# An antibody Fv against an XRE family regulator

Target, an XRE family transcriptional regulator from Bacillota: MKGTLETIRIAKGYSQSEMARKLEIPTSTYYVYETGKRKVPMDIAEKVSKILGEDINDIFLPATFTVSKTKTNHTA

Starting antibody Fv: VH: DVQLQESGPSLVKPSQTLSLTCSVTGDSITNSGWSWIRKFPGNRLEYMGYVRTDGSTLYNPSLKSRISITRDTSKNQYYLDLNSVTTEDTATYYCANQSRGYWGQGTLVTVSA VL: DIVLTQSPATLSVTPGNSVSLSCRASQSVDIVLHWYQQKSHESPRLLIKYAAMSMSGIPSRFSGSGSGTDFTLSINSVETEDFGMYFCQQVYKGKQTFGGGTKLEIK

Predicted starting complex, target first:
Amino acid sequence: MKGTLETIRIAKGYSQSEMARKLEIPTSTYYVYETGKRKVPMDIAEKVSKILGEDINDIFLPATFTVSKTKTNHTA
Amino acid sequence: DVQLQESGPSLVKPSQTLSLTCSVTGDSITNSGWSWIRKFPGNRLEYMGYVRTDGSTLYNPSLKSRISITRDTSKNQYYLDLNSVTTEDTATYYCANQSRGYWGQGTLVTVSA
Amino acid sequence: DIVLTQSPATLSVTPGNSVSLSCRASQSVDIVLHWYQQKSHESPRLLIKYAAMSMSGIPSRFSGSGSGTDFTLSINSVETEDFGMYFCQQVYKGKQTFGGGTKLEIK
């Protein structure tokens, strides 16, 4: 299943290496965050939200580090 | 709450440059990406371009030779310049933060001799 | 270019009934498909982003589904304020296009 972070990054036109550079982390570290193999630290999540220009709760659903409520939809 | 307002001329002559300003209140333009979209007579919407949080741009390829989107973070404004306009550029122009669903009221620009 | 085809072009409905609006992409756009409502003399209103993510303040009777090339906006129990134009938009890899719209009108 494609993660929400990956989808939004692609929609905004950023590569993984561009994201890593802007976050000042290795690309391999960004990759493990984006694929969900490692929990995303809050300070990184906040920077990701700023870079992508999206609400942190929209990027990281279900929240691995947030307490935001998931919007419930009664349609299948 | 975030509000967007387009401003600029309502009438532009062919071959001139169409220049519009989007004034943003309620948030810094460095916190999101910002778009220009236009609606032609007949209800056709066309994405024109997008400025990212870092100031880099993405343009609709069909407009790439004529379009420039810039911003002034100190004024919290971003701008559209569309060069060499023709009557086919007559449209309602919107500035927008598409991902957050904020749109300006739109401004009709007519290109006519 | 990715072409979005919306159908039907016009959909007439009696309030209280449910409808589904279709948007088909000429190639996969993953889930990067947004739905807008636009009423006469108003700006577009974002209803659904990323195929199924409802915006805050949008009534629960609106829902989106689909991925790849086939997308649906469903409106359960249409209300009189729902009449107007509905547009889909894809933003896959930064190449944005809009569908031609579906007009929802009173039967």

The site spanned target helices carrying T4 to K12, E18, K22, K50 to L52 and D58, along with loop residues M1, G13, Y14 and G53 to D55. Residues are numbered sequentially along each chain, not by an antibody scheme.

Nothing was measured: all structures and binding effects were computed. Each candidate was built on, and compared with, the best design so far, called the baseline.

## The first CDR of each chain

The first candidate combined light-chain D30→R + I31→L in CDR-L1. The old residues had no assignable contacts, because the starting Fv could not be placed reliably on the target. Predicted affinity was higher, and the pair was kept. R30 formed a salt bridge with target E6 and lay against I10, while L31 grazed T7. Reversing a charge near a glutamate plausibly helped, but neither substitution was tested alone.

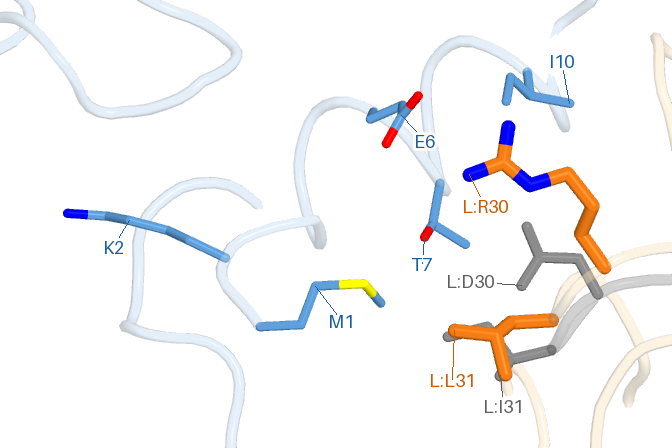
Light-chain D30→R + I31→L near target E6, T7 and I10, with old side chains gray, new ones orange and target residues blue. The close-ups each come from a single predicted structure, whose polar contacts are dashed; a bond that most other predictions lack is treated as absent in the text.

Heavy-chain N31→D, in CDR-H1, replaced an asparagine that hydrogen-bonded to target K50. Predicted binding was about the same, so the baseline stood. The aspartate made no salt bridge with the lysine and only brushed target G53. Heavy-chain S32 gained a hydrogen bond to the G53 backbone, perhaps offsetting the lost one.

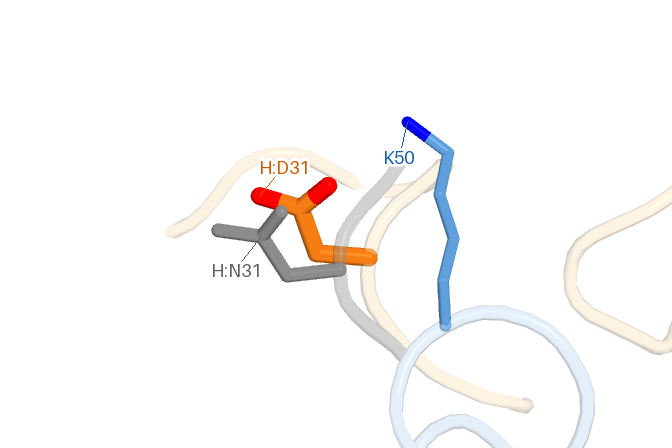
Heavy-chain N31→D beside target K50.

## Heavy-chain CDR-H2 and light-chain CDR-L1

Heavy-chain S56→I altered a CDR-H2 serine with no persistent target contact. The candidate was a better predicted binder and became the baseline. The isoleucine made no steady contact either, but the interface shifted. Heavy-chain N31 and T53 lost their hydrogen bonds to target K50. Heavy-chain R52 gained a hydrogen bond to the target G13 backbone and a salt bridge with E18, while approaching the like-charged K22. The benefit was probably indirect, through loop shape or docking position.

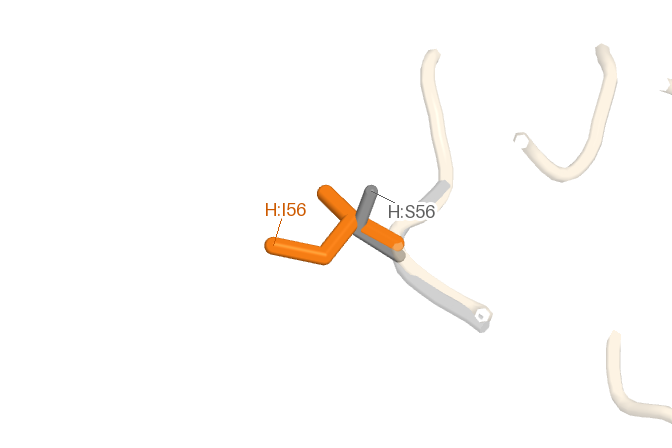
Heavy-chain S56→I, with the old binder laid onto the new pose and no target residue near enough to draw.

Heavy-chain R52→F exchanged that arginine, which also rested on target Y14, for an aromatic ring. Predicted affinity was far lower, and the substitution was dropped. No reliable pose remained. Phenylalanine might pack against a tyrosine, but its side chain offers neither a positive charge nor a hydrogen-bond donor.

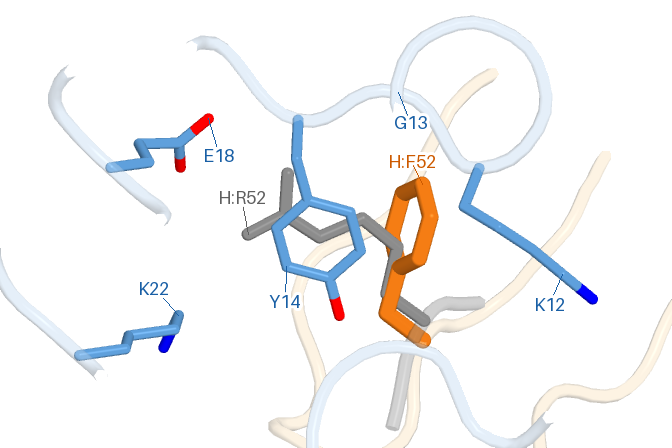
Heavy-chain R52→F, laid onto the earlier design's pose, near target G13, Y14, E18 and K22.

Light-chain L31→F enlarged the leucine that grazed target T7. This was predicted to be harmless but no real gain, and leucine stayed. The ring packed against target T4 and T7, and light-chain R30 and Y92 also engaged T7. Light-chain V32, however, lost its packing on target A11, so the new contacts may simply have replaced an old one.

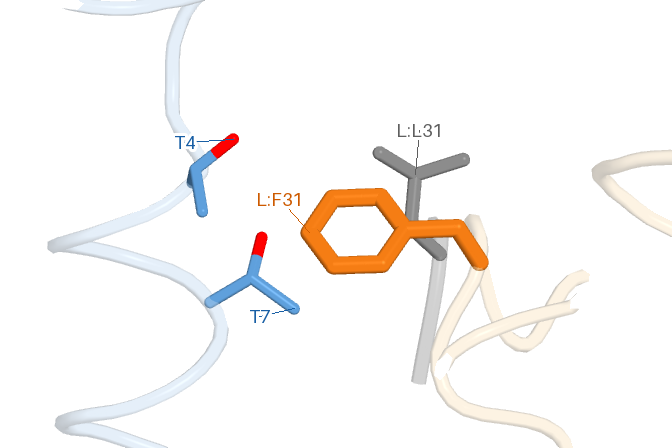
Light-chain L31→F beside target T4 and T7.

Heavy-chain R52→N put a short, neutral amide in place of the arginine touching target G13, Y14 and E18. The result was a much poorer predicted binder, and it was discarded. Again the Fv could not be placed with confidence. Since neither an aromatic nor a polar replacement served, the position probably needed arginine's combination of reach and charge.

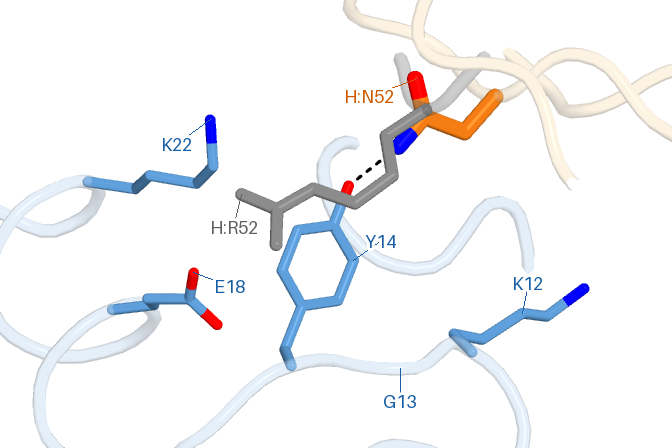
Heavy-chain R52→N near target G13, Y14, E18 and K22.

## Light-chain CDR-L2 and CDR-L3

Light-chain Y50→R replaced a CDR-L2 tyrosine that packed on target I8 and hydrogen-bonded to E54. The substitution was predicted to be helpful and was carried forward. The arginine hydrogen-bonded to the backbone of target D58. Meanwhile, light-chain K49 lost a salt bridge with E54, and light-chain V32 and V91 lost packing on target A11. These contacts alone do not explain the gain, though a positive charge may have suited this acidic patch.

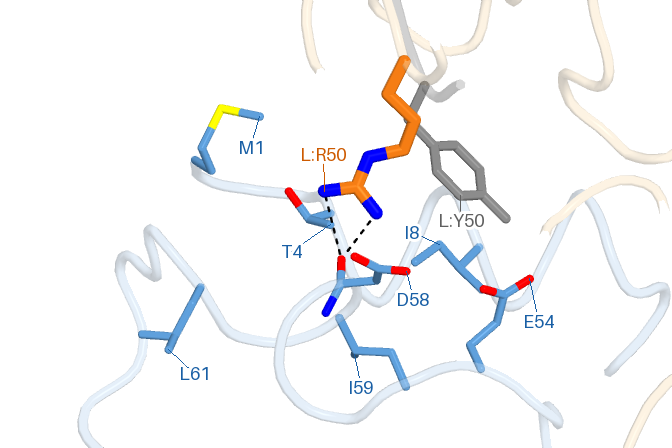
Light-chain Y50→R near target I8, E54 and D58.

In CDR-L3, light-chain V91→W changed a valine that now only skimmed target A11. Predicted affinity rose, and the tryptophan joined the baseline. It packed on A11 and hydrogen-bonded to its backbone, while heavy-chain S99 gained a hydrogen bond to target K12. Alanine's small side chain leaves nearby backbone accessible, which probably suited a large ring carrying its own NH donor.

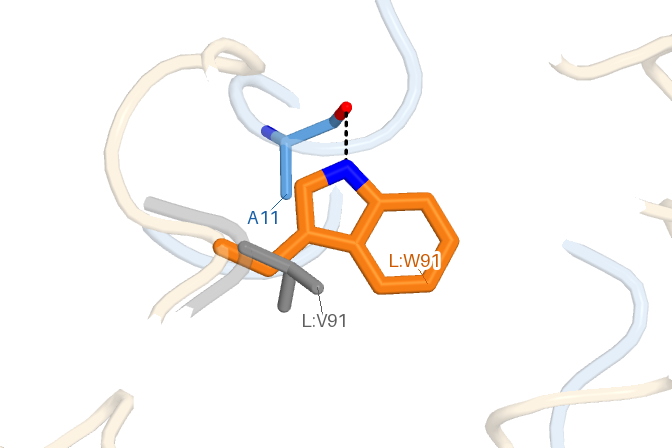
Light-chain V91→W beside target A11.

## The loops around target A11 to G13 and the acidic patch

Heavy-chain L58→I rearranged the CDR-H2 leucine that packed against target K12. Predicted affinity was lower, so leucine was retained. Isoleucine lay against target G13 instead. Its earlier branch point may have fitted the lysine's hydrocarbon stem less well.

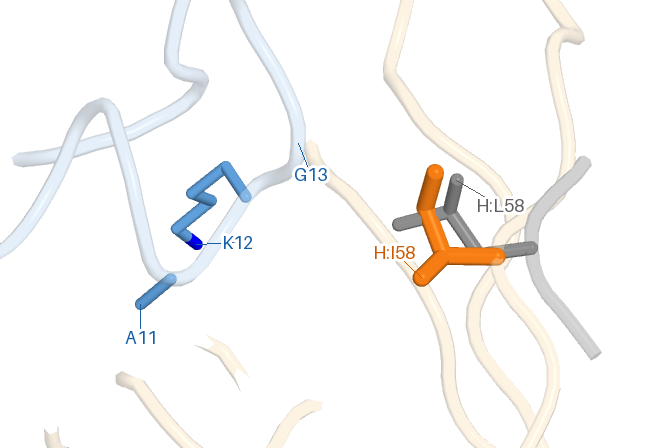
Heavy-chain L58→I near target K12 and G13.

The next candidate paired light-chain R50→Y + Q96→H. The arginine had bonded to the target D58 backbone, and the CDR-L3 glutamine had no lasting contact. The pair was predicted to be harmful and was set aside. Y50 returned to target I8, H96 brushed A11, and light-chain W91 lost its hydrogen bond to the A11 backbone. Either substitution could have contributed.

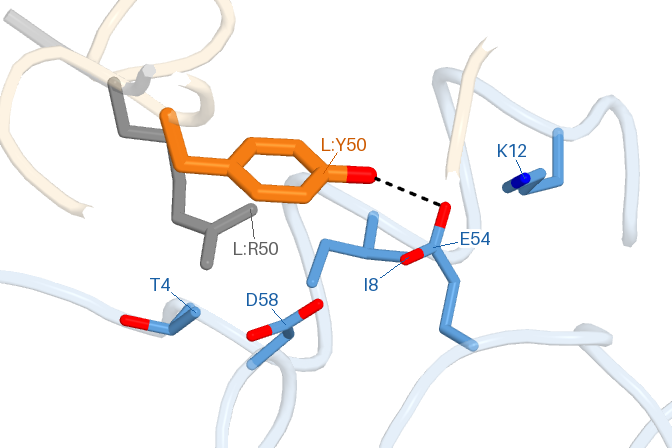
Light-chain R50→Y near target I8, E54 and D58.

Heavy-chain L58→Y placed a phenol ring where leucine met target K12. This made a poorer predicted binder, and the baseline was unchanged. The tyrosine packed on target G13 and hydrogen-bonded to its backbone, but heavy-chain Y50 lost its hydrogen bond to K12. Both replacements at position 58 had traded K12 for G13, suggesting that contact with the lysine mattered more.

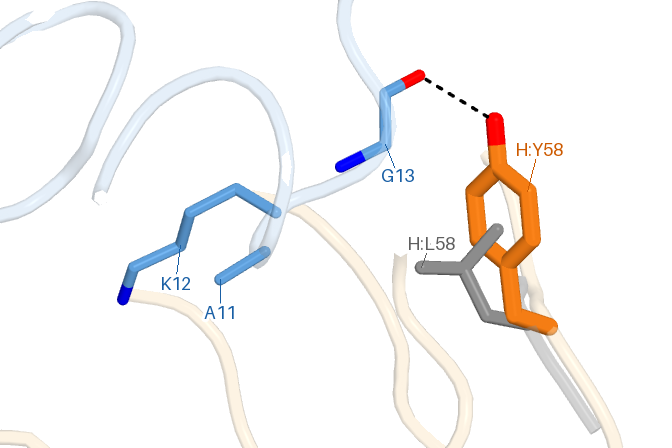
Heavy-chain L58→Y near target K12 and G13.

Light-chain A52→V + Q96→H changed residues in CDR-L2 and CDR-L3 that had no steady hold on the target. Predicted affinity fell, and neither was kept. V52 made no steady contact, while H96 again grazed target A11 and light-chain W91 again lost its backbone hydrogen bond. The repetition suggested that histidine disturbed W91, although it was never tested alone.

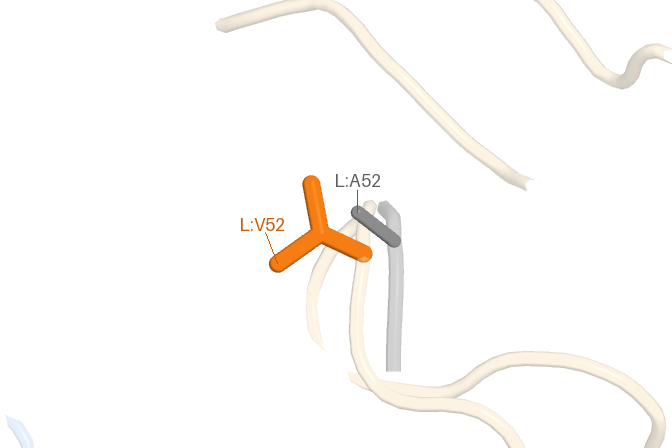
Light-chain A52→V, with no target residue close enough to draw.

Light-chain R50→Y + Y92→N removed the arginine at the target D58 backbone and a tyrosine that lightly touched T7. The candidate was a poorer predicted binder and went no further. Y50 regained target I8 and E54, N92 skimmed I10, and light-chain G94 formed a backbone-to-backbone hydrogen bond with target A11. The decline agreed with the earlier preference for arginine at position 50, but N92 may have shared responsibility.

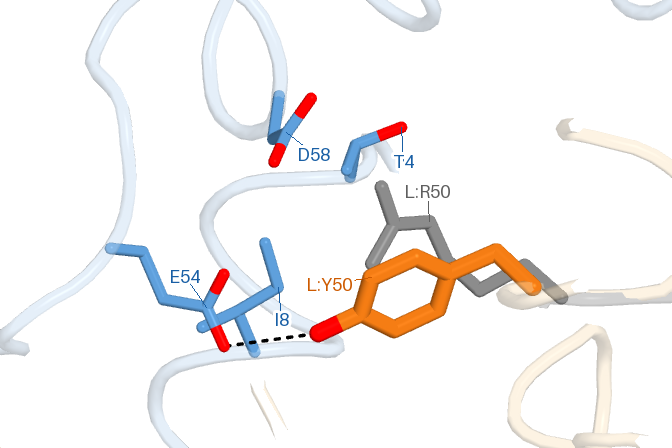
Light-chain R50→Y near target T4, I8, E54 and D58.

## Heavy-chain CDR-H3 and light-chain CDR-L3

Heavy-chain Q98→E + light-chain W91→V altered a CDR-H3 glutamine without steady contacts and the tryptophan that packed on and bonded to target A11. Together they were predicted to be harmful, and the baseline held. E98 found no stable partner, and V91 hardly reached A11. Losing tryptophan was the likely cause, given its earlier benefit alone, though the glutamate's effect was not isolated.

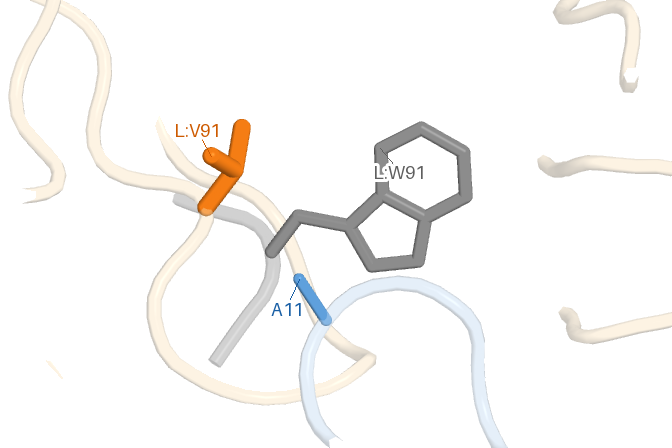
Light-chain W91→V beside target A11.

Heavy-chain S99→I replaced a serine that hydrogen-bonded to target K12 and E54. Predicted affinity was lower, and serine stayed. Isoleucine merely packed against E54, and heavy-chain Y50 lost its packing on K12, although light-chain R50 gained a salt bridge with E54. A small hydroxyl apparently fitted between these charged groups better than a hydrocarbon branch.

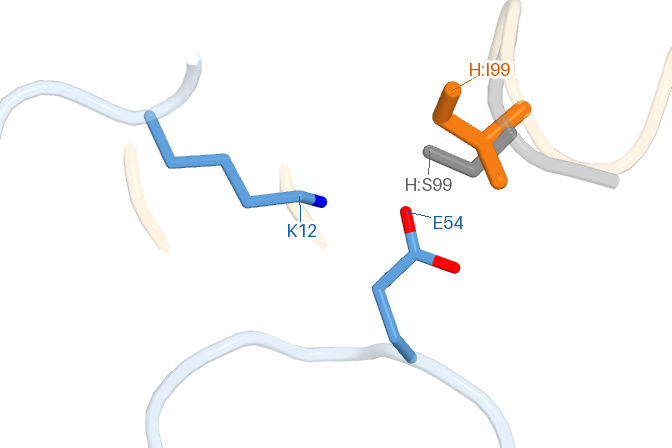
Heavy-chain S99→I beside target K12 and E54.

## The assembled interface

The best design carried heavy-chain S56→I and light-chain D30→R + I31→L + Y50→R + V91→W. It was a far better predicted binder than the start, with a confidently modelled interface.

Final Fv: VH: DVQLQESGPSLVKPSQTLSLTCSVTGDSITNSGWSWIRKFPGNRLEYMGYVRTDGITLYNPSLKSRISITRDTSKNQYYLDLNSVTTEDTATYYCANQSRGYWGQGTLVTVSA VL: DIVLTQSPATLSVTPGNSVSLSCRASQSVRLVLHWYQQKSHESPRLLIKRAAMSMSGIPSRFSGSGSGTDFTLSINSVETEDFGMYFCQQWYKGKQTFGGGTKLEIK

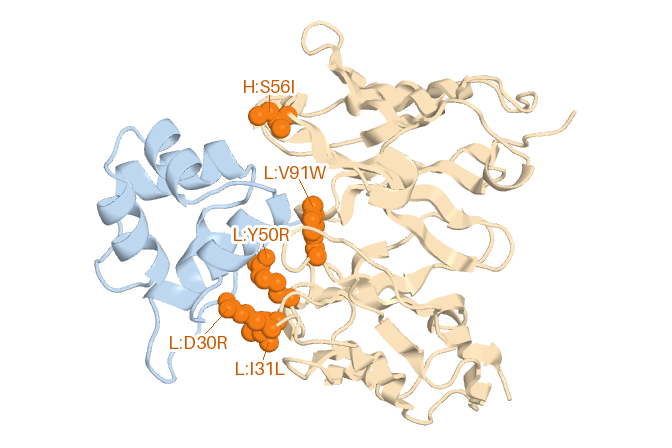
The final complex, with the target pale blue, the binder pale orange and side chains that differ from the start as orange spheres.

The predictions favored an interface centered on target A11 to Y14. Light-chain W91 supplied a large ring and a donor for A11. Target K12 was best met by leucine at heavy-chain 58 and hydroxyls from heavy-chain Y50 and S99. Heavy-chain 52 called for arginine, reaching target G13, Y14 and E18, with isoleucine preferred to serine nearby at 56.

Around this center, the modelled interface paired opposite charges: light-chain R30 with target E6, light-chain K49 with E54 and D58, heavy-chain R100 with D55, and heavy-chain D54 with K22. Of these binder positions, only light-chain 30 was varied. Arginine was also favored over tyrosine at light-chain 50, beside the acidic patch.

The predictions argued most strongly against replacing heavy-chain R52. They also disfavored weakening the hold on target K12, shrinking light-chain W91 and, less certainly, placing histidine at light-chain 96.